Minibinder mutations against the redox-active protein YtxJ

The target was the bacillithiol system redox-active protein YtxJ from Chitinophagaceae: MLNWISLTEIDELIRIKEKSFQKPQVLFKHSTRCGTSSLVLNRLERAKEIPEADFYFVDLIRYRNVSNKIADLFNVYHESPQVLLIKNGKCYYEESHLGIDMHELNDQIALLN

The starting design was an 83-residue minibinder: DEEARFFRFLLRLADQFERENEEELEAYAKIRHEFFKAKALGDDERYERLREEYKRRKARAFELESEYFAERLEEFFDEDYFQ

Folding the sequences together gives this model.
């Protein structure tokens, strides 16, 4: 089962960027008002193989400022739901909507060694 | 309850969508994988070559998803209205 780290403060993004030089950081942006977003969350939580990474959960309804900062800091167009893979201070992979898939995330993390 | 029933409907709908559009979604998944692999390996030439196909297939996959869910969500609520 995934251990989600709630991401609620902009200052945490700087630490996440720094941590990404040692270990992949995965940001998941979730809207509690979106059925598709809940579906994707369910699929991620049921995944049998979880990659070696820190997983962060962003509540888009409550923490819009954090979501906006993610887009600015990593140069990624905002979508909901959305997953971002951060390594070495940069976003190397992102996906949105029903395309979000733990197997592909595992593959992309493996490429970054 | 009604929330649980709706969520199970969404799960079934997603499975159906993916089965009915398997070829297009598989094509998208392959291009997406290669596109981001090129980025991860620093293969700038391949990254740029795949960019337009990646964007096109991503847009198409999402268009298919949006249309599929929108139509069938209306049907779900219409059935509740008449029952």
């Amino acid at each position: 089962m995934l251990n989600w780290i709630s991401l609620t403060e902009i200052d945490e993004l700087i630490r996440i960027k720094e941590k990404s030089f040692q270990k992949p950081q995965v940001l998941f942006k979730h809207s509690t008002r979106c059925g598709t977003s809940s579906l994707v969350l369910n699929r991620l939580e049921r995944a049998k193989e979880i990659p070696e990474a820190d997983f962060y959960f962003v509540d888009l309804i409550r923490y819009r400022n954090v979501s906006n900062k993610i887009a600015d800091l990593f140069n990624v167009y905002h979508e909901s739901p959305q997953v971002l893979l951060i390594k070495n201070g940069k976003c190397y992979y992102e996906e949105s909507h029903l395309g979000i898939d733990m197997h592909e995330l595992n593959d992309q993390i493996a490429l970054l060694n | 309850d009604e929330e649980a029933r709706f969520f199970r409907f969404l799960l079934r709908l997603a499975d159906q969508f993916e089965r009915e559009n398997e070829e297009e979604l598989e094509a998208y998944a392959k291009i997406r994988h290669e596109f981001f692999k090129a980025k991860a390996l620093g293969d700038d030439e391949r990254y740029e070559r795949l960019r337009e196909e990646y964007k096109r297939r991503k847009a198409r996959a999402f268009e298919l998803e949006s249309e599929y869910f929108a139509e069938r969500l209306e049907e779900f609520f219409d059935e509740d209205y008449f029952q």

The site on the target spanned a helix carrying Leu39 and Arg43, a strand from Cys91 to Ser96, the loop of His97, Leu98 and Gly99, and a helix carrying Glu104 and Leu111. The binder's first helix ran across these elements, while its second met the strand and loop. All structures, and all gains, losses and unchanged outcomes, were computational estimates rather than measurements.

Each trial mutated the template, meaning the best design up to that point, and was compared with it.

In trial 1, introducing Glu65Ile was predicted to lower binding sharply. In the binder's second helix, Glu65 had rested against the target's Leu98 and hydrogen-bonded to its backbone. Isoleucine cannot make that bond, which may explain the loss, but the mutant could not be placed reliably on the target.

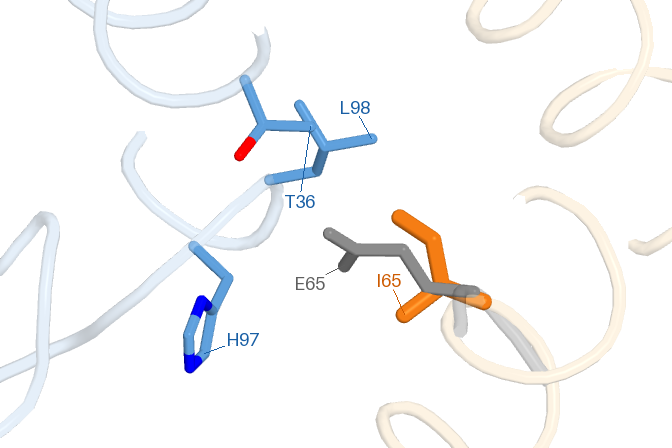
Glu65Ile near the target's Thr36, His97 and Leu98, with the old side chain gray, the new one orange and target residues blue. These views use one predicted model apiece and draw its polar contacts as dashes; some don't hold up in repeat predictions, and the text doesn't count them.

In trial 2, Lys58Arg was predicted to give a better binder. Lys58, in the second helix, had formed a salt bridge with the target's Glu94. Arginine reached Glu79 and Glu95 as well, and the binder's Phe62 gained contact with the target's Ser96. The broad guanidinium group probably suited this acidic cluster better than lysine's compact amine. This variant became the template.

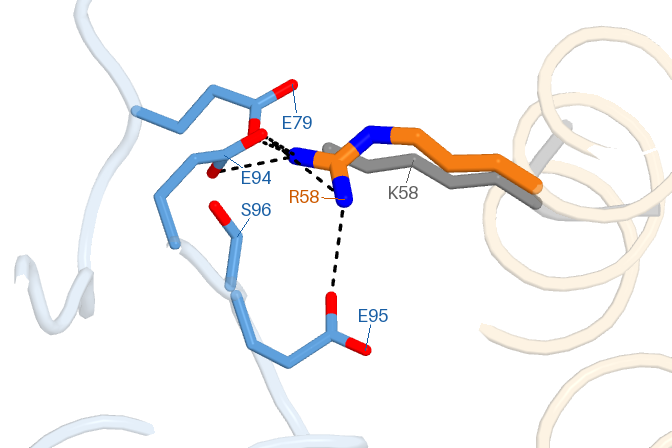
Lys58Arg with the target's Glu79, Glu94, Glu95 and Ser96.

In trial 3, Arg32Lys weakened predicted affinity. From the first helix, Arg32 had lain against the target's Tyr93 and Glu95, forming a salt bridge with Glu95 and a hydrogen bond to the Gly99 backbone. Lysine kept the packing and salt bridge and touched Glu104, but lost the backbone bond. Positive charge alone apparently could not replace arginine's reach and shape.

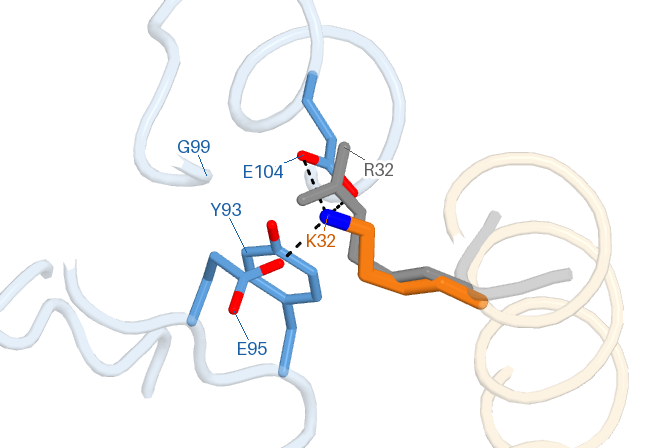
Arg32Lys with the target's Tyr93, Glu95, Gly99 and Glu104.

In trial 4, the Tyr28Phe and Tyr54Asn variant was expected to bind less tightly than the template. Tyr28, in the first helix, had hydrogen-bonded to the target's Glu95, while Tyr54, in the second, only grazed Glu94. Neither replacement kept a lasting contact, and the binder's Arg32 shifted toward Glu94. Losing the Tyr28 hydroxyl was a plausible cause, though the mutations were not tested separately.

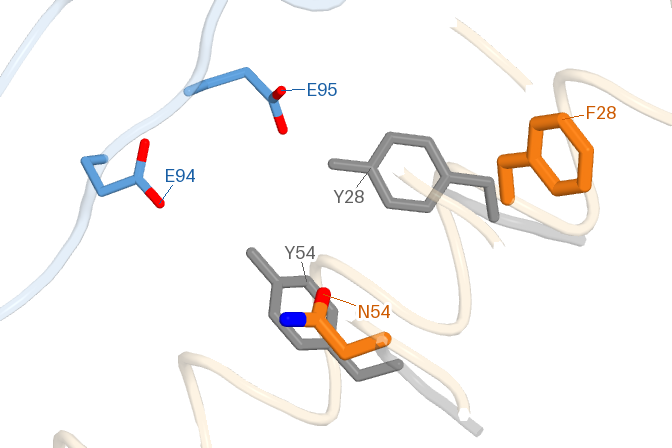
Tyr28Phe and Tyr54Asn with the target's Glu94 and Glu95.

In trial 5, Arg32Lys with Phe62Leu was predicted to reduce affinity greatly. Lys32 kept the bond to the target's Gly99 this time, but again left Tyr93. Leu62 touched the target's His97 without reaching Ser96 as phenylalanine had. Since Arg32Lys alone had cost less, removing the aromatic ring probably added to the damage.

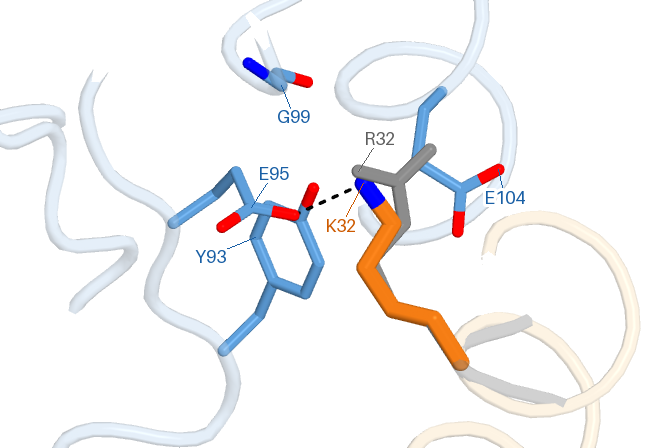
Arg32Lys with the target's Tyr93, Glu95, Gly99 and Glu104.

In trial 6, the Glu65Asp variant was modelled as a far worse binder. Aspartate preserved both the packing and the backbone bond at the target's Leu98. Elsewhere, however, the binder's Asp15 and Arg58 lost their salt bridges to the target's Arg43 and Glu79, respectively. The shorter side chain may have held the loop only by shifting the rest of the binder.

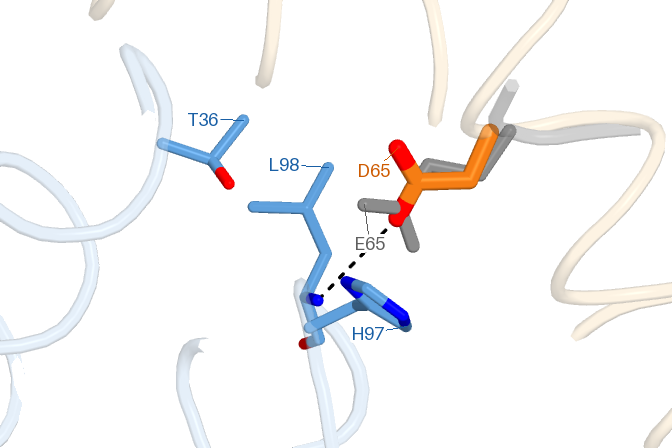
Glu65Asp with the target's Thr36, His97 and Leu98.

In trial 7, introducing Phe36Met lowered predicted binding by a wide margin. Both side chains reached from the first helix to the target's Tyr93. With methionine, though, the binder's Arg32 lost Tyr93 and Gly99 and paired with the target's Glu104, to which the binder's His33 no longer hydrogen-bonded. The rigid ring may have kept these polar neighbors in position.

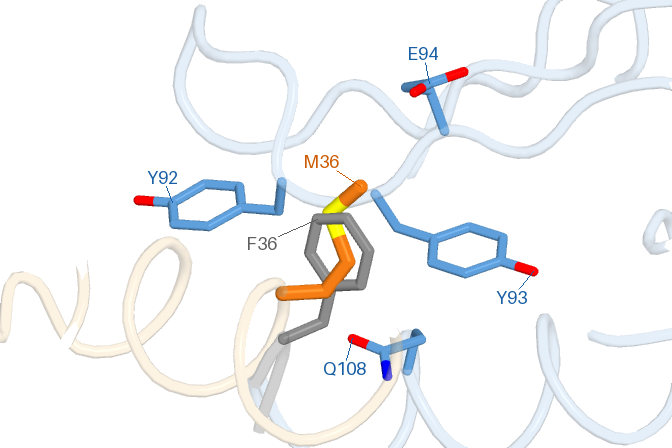
Phe36Met with the target's Tyr92, Tyr93, Glu94 and Gln108.

In trial 8, Arg32Phe was predicted to leave a much poorer binder. Phenylalanine could supply neither the salt bridge to the target's Glu95 nor the hydrogen bond to Gly99. The binder adopted a different pose, with the ring against the target's His97, Leu98 and Gly99, suggesting that arginine had helped set its orientation.

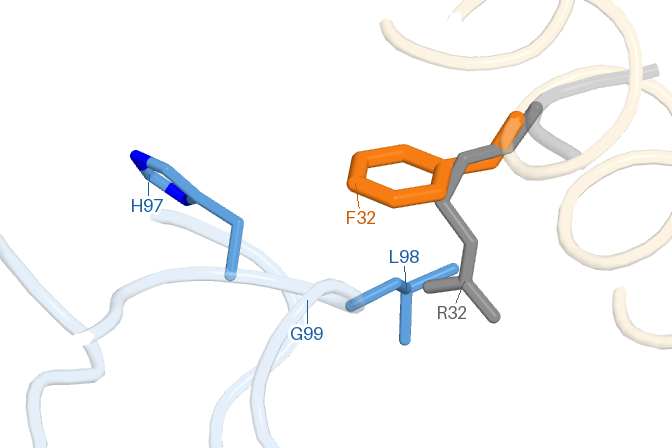
Arg32Phe with the target's His97, Leu98 and Gly99, the old binder laid onto the new pose.

In trial 9, Lys37Glu weakened computed affinity. This first-helix position touched the target's Leu111 before and after, and the binder's Ala14 lost a contact with the target's Leu98. The contacts offered little explanation, although a new negative charge may have been unwelcome near the target's acidic helix.

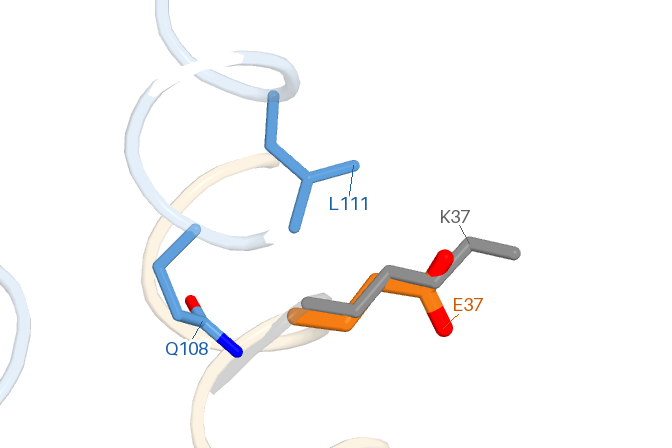
Lys37Glu with the target's Gln108 and Leu111.

In trial 10, the Tyr54Val and Glu65Arg variant was expected to bind far less tightly than the template. No dependable complex emerged, so the new contacts were unknown. Tyr54 had been marginal, whereas Glu65 had held the target's Leu98 backbone. Given the earlier results at position 65, arginine was the likelier cause, though it was not isolated.

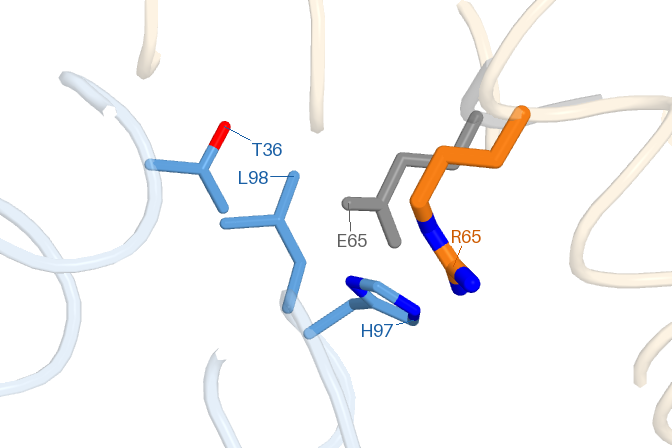
Glu65Arg with the target's Thr36, His97 and Leu98.

In trial 11, Gln16Glu was predicted to preserve affinity. Neither residue at this first-helix position made lasting contact with the target, so the added charge presumably had little to act on. The template stayed as it was.

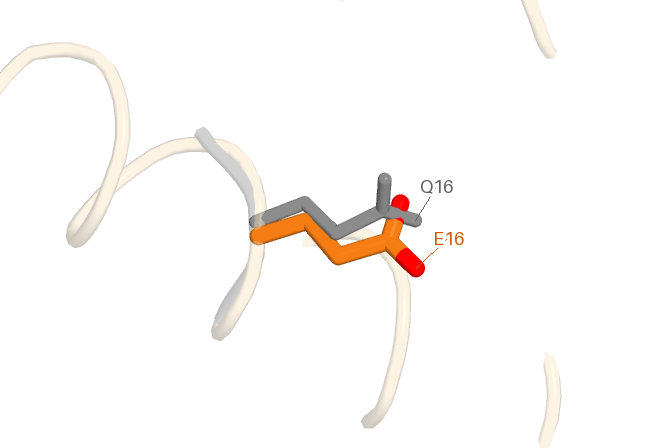
Gln16Glu, with no target residue close enough to draw.

In trial 12, the Phe7Met variant was modelled as about as good a binder as the template. Near the start of the first helix, methionine covered the target's Ser38, Leu39 and Asn42 just as phenylalanine had. This patch seemed to need hydrophobic bulk more than a ring. The mutation was not kept.

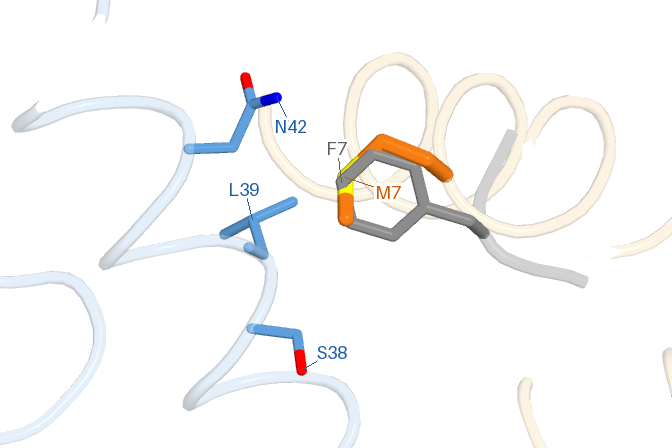
Phe7Met with the target's Ser38, Leu39 and Asn42.

In trial 13, introducing Glu2Ala and Phe6Leu left predicted binding intact. Both positions lay early in the first helix and stayed clear of the target before and after, which probably explained the tolerance. Neither mutation was carried forward.

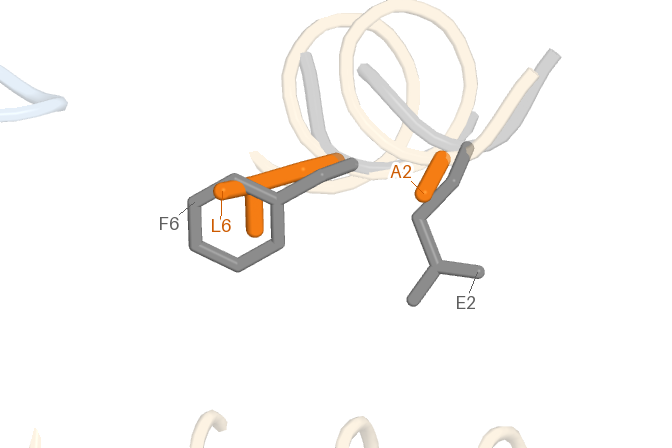
Glu2Ala and Phe6Leu, with no target residue close enough to draw.

In trial 14, Phe7Met with Asp15Tyr was predicted to leave the binder about as good as before. Met7 again kept the phenylalanine's contacts. Tyr15 gave up the salt bridge to the target's Arg43 and merely brushed it. That bridge thus appeared dispensable, perhaps because the binder's Glu18 also paired with Arg43. The template was retained.

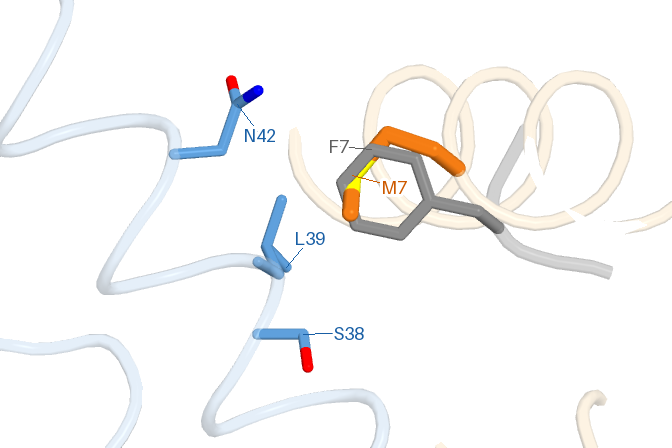
Phe7Met with the target's Ser38, Leu39 and Asn42.

In trial 15, His33Asn weakened predicted affinity. In the first helix, His33 had hydrogen-bonded to the target's Glu104 and lain against both it and Asp107. Asparagine only skimmed the target's Gln108, and the binder's Arg32 traded its bond with Gly99 for a salt bridge to Glu104. The smaller amide was probably unable to fill the ring's place.

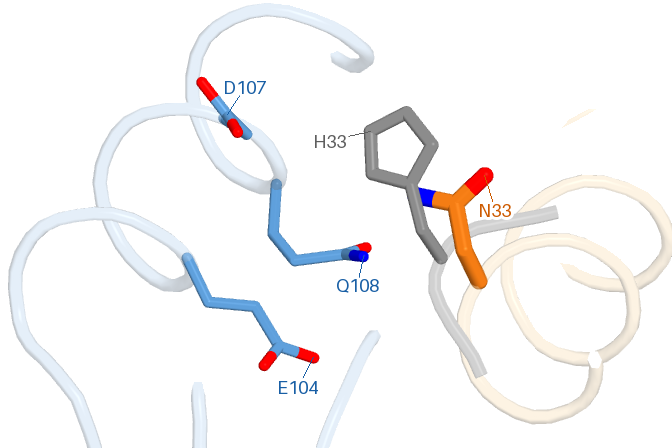
His33Asn with the target's Glu104, Asp107 and Gln108.

In trial 16, the Leu11Val and Phe62Tyr variant was expected to bind more tightly than the template. Val11, in the first helix, made less contact with the target's Leu39 than leucine had. Tyr62 kept the packing against the target's Ser96 and His97 and added hydrogen bonds to Glu95 and the Ser96 backbone, while the binder's Arg58 let go of Glu79. The new hydroxyl was a plausible source of the gain, but neither mutation was tested alone. Both entered the template.

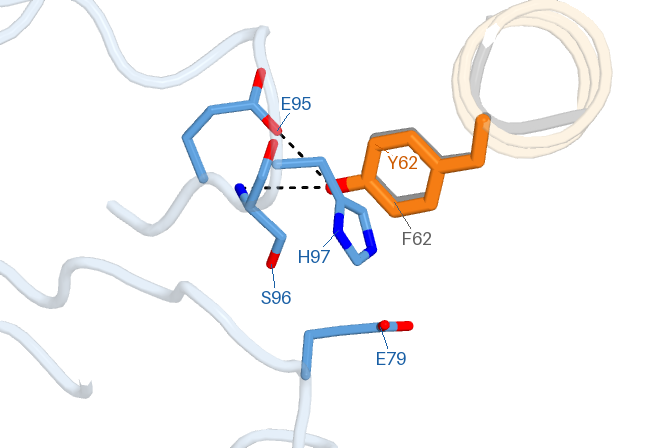
Phe62Tyr with the target's Glu79, Glu95, Ser96 and His97.

In trial 17, Arg8Asn with Glu67Asp was predicted to preserve affinity. These positions, in the first and second helices respectively, had no persistent target contact in either form. The binder's Val11 settled against the target's Leu39 without evident benefit, and the mutations were not kept.

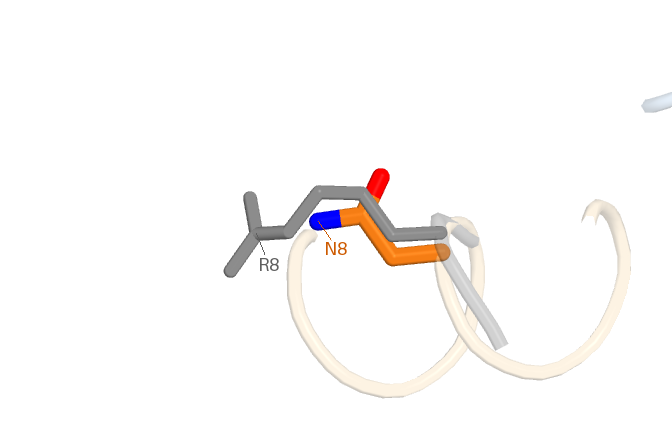
Arg8Asn, with no target residue close enough to draw.

In trial 18, the Glu71Pro variant was modelled as roughly equal to the template. Neither residue engaged the target. Proline can distort a helix, here the second, and the binder's Phe7 and Ala14 did lose contact with the target's Ser38 and Leu98, respectively, at no clear cost. The template was unchanged.

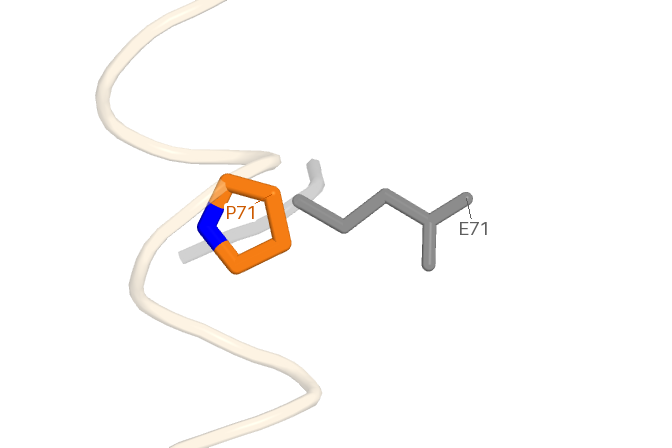
Glu71Pro, with no target residue close enough to draw.

In trial 19, introducing Lys55Leu left predicted binding intact. Although it lay about a turn from the binder's Arg58, this second-helix position did not engage the target as either lysine or leucine. The mutation was not adopted.

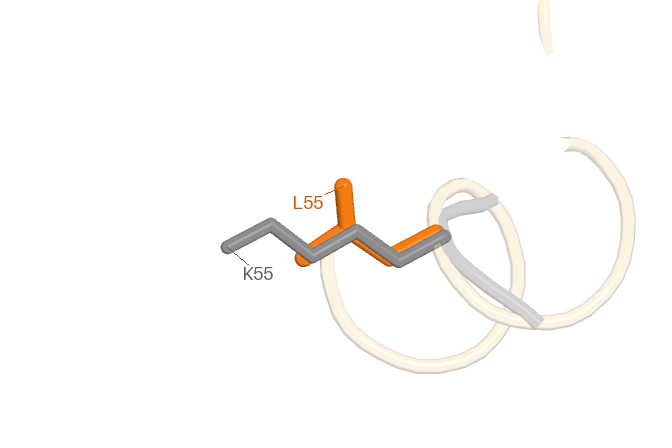
Lys55Leu, with no target residue close enough to draw.

The best design overall came from trial 16 and carried Leu11Val, Lys58Arg and Phe62Tyr. It was predicted to bind far better than the starting design, with a confidently modelled interface.

Its sequence was: DEEARFFRFLVRLADQFERENEEELEAYAKIRHEFFKAKALGDDERYERLREEYKRRRARAYELESEYFAERLEEFFDEDYFQ

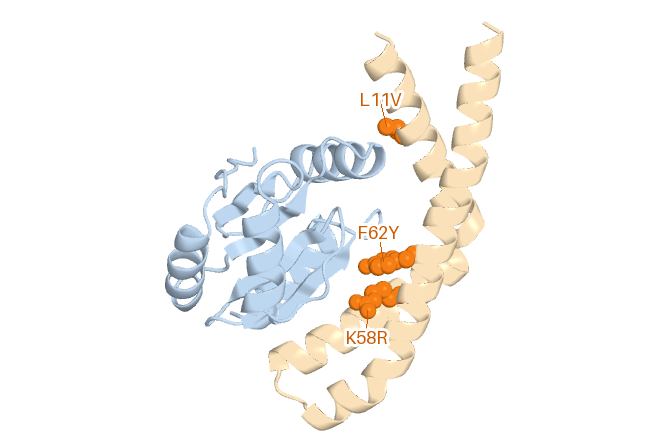
The final complex, with the target pale blue, the binder pale orange and the side chains that differ from the start as orange spheres.

Overall, the predictions favored a binder that gripped the target's acidic strand and the following loop with long, precisely placed side chains. On the binder, that meant arginine at 32 for the target's Glu95 and Gly99, arginine at 58 for the cluster around Glu94, and glutamate at 65 for the Leu98 backbone. Rings were favored beside them: Phe36 against the target's Tyr93, His33 against Glu104 and, on the evidence of paired mutations, tyrosines at 28 and 62 bonding to Glu95.

The target's Leu39 and Arg43 appeared less demanding, accepting phenylalanine or methionine at binder position 7 and the loss of the Asp15 salt bridge. Mutations away from the interface made little predicted difference. The predictions argued against replacing the binder's Arg32, His33, Phe36 or Glu65, even with similar residues, and against reversing the charge of Lys37.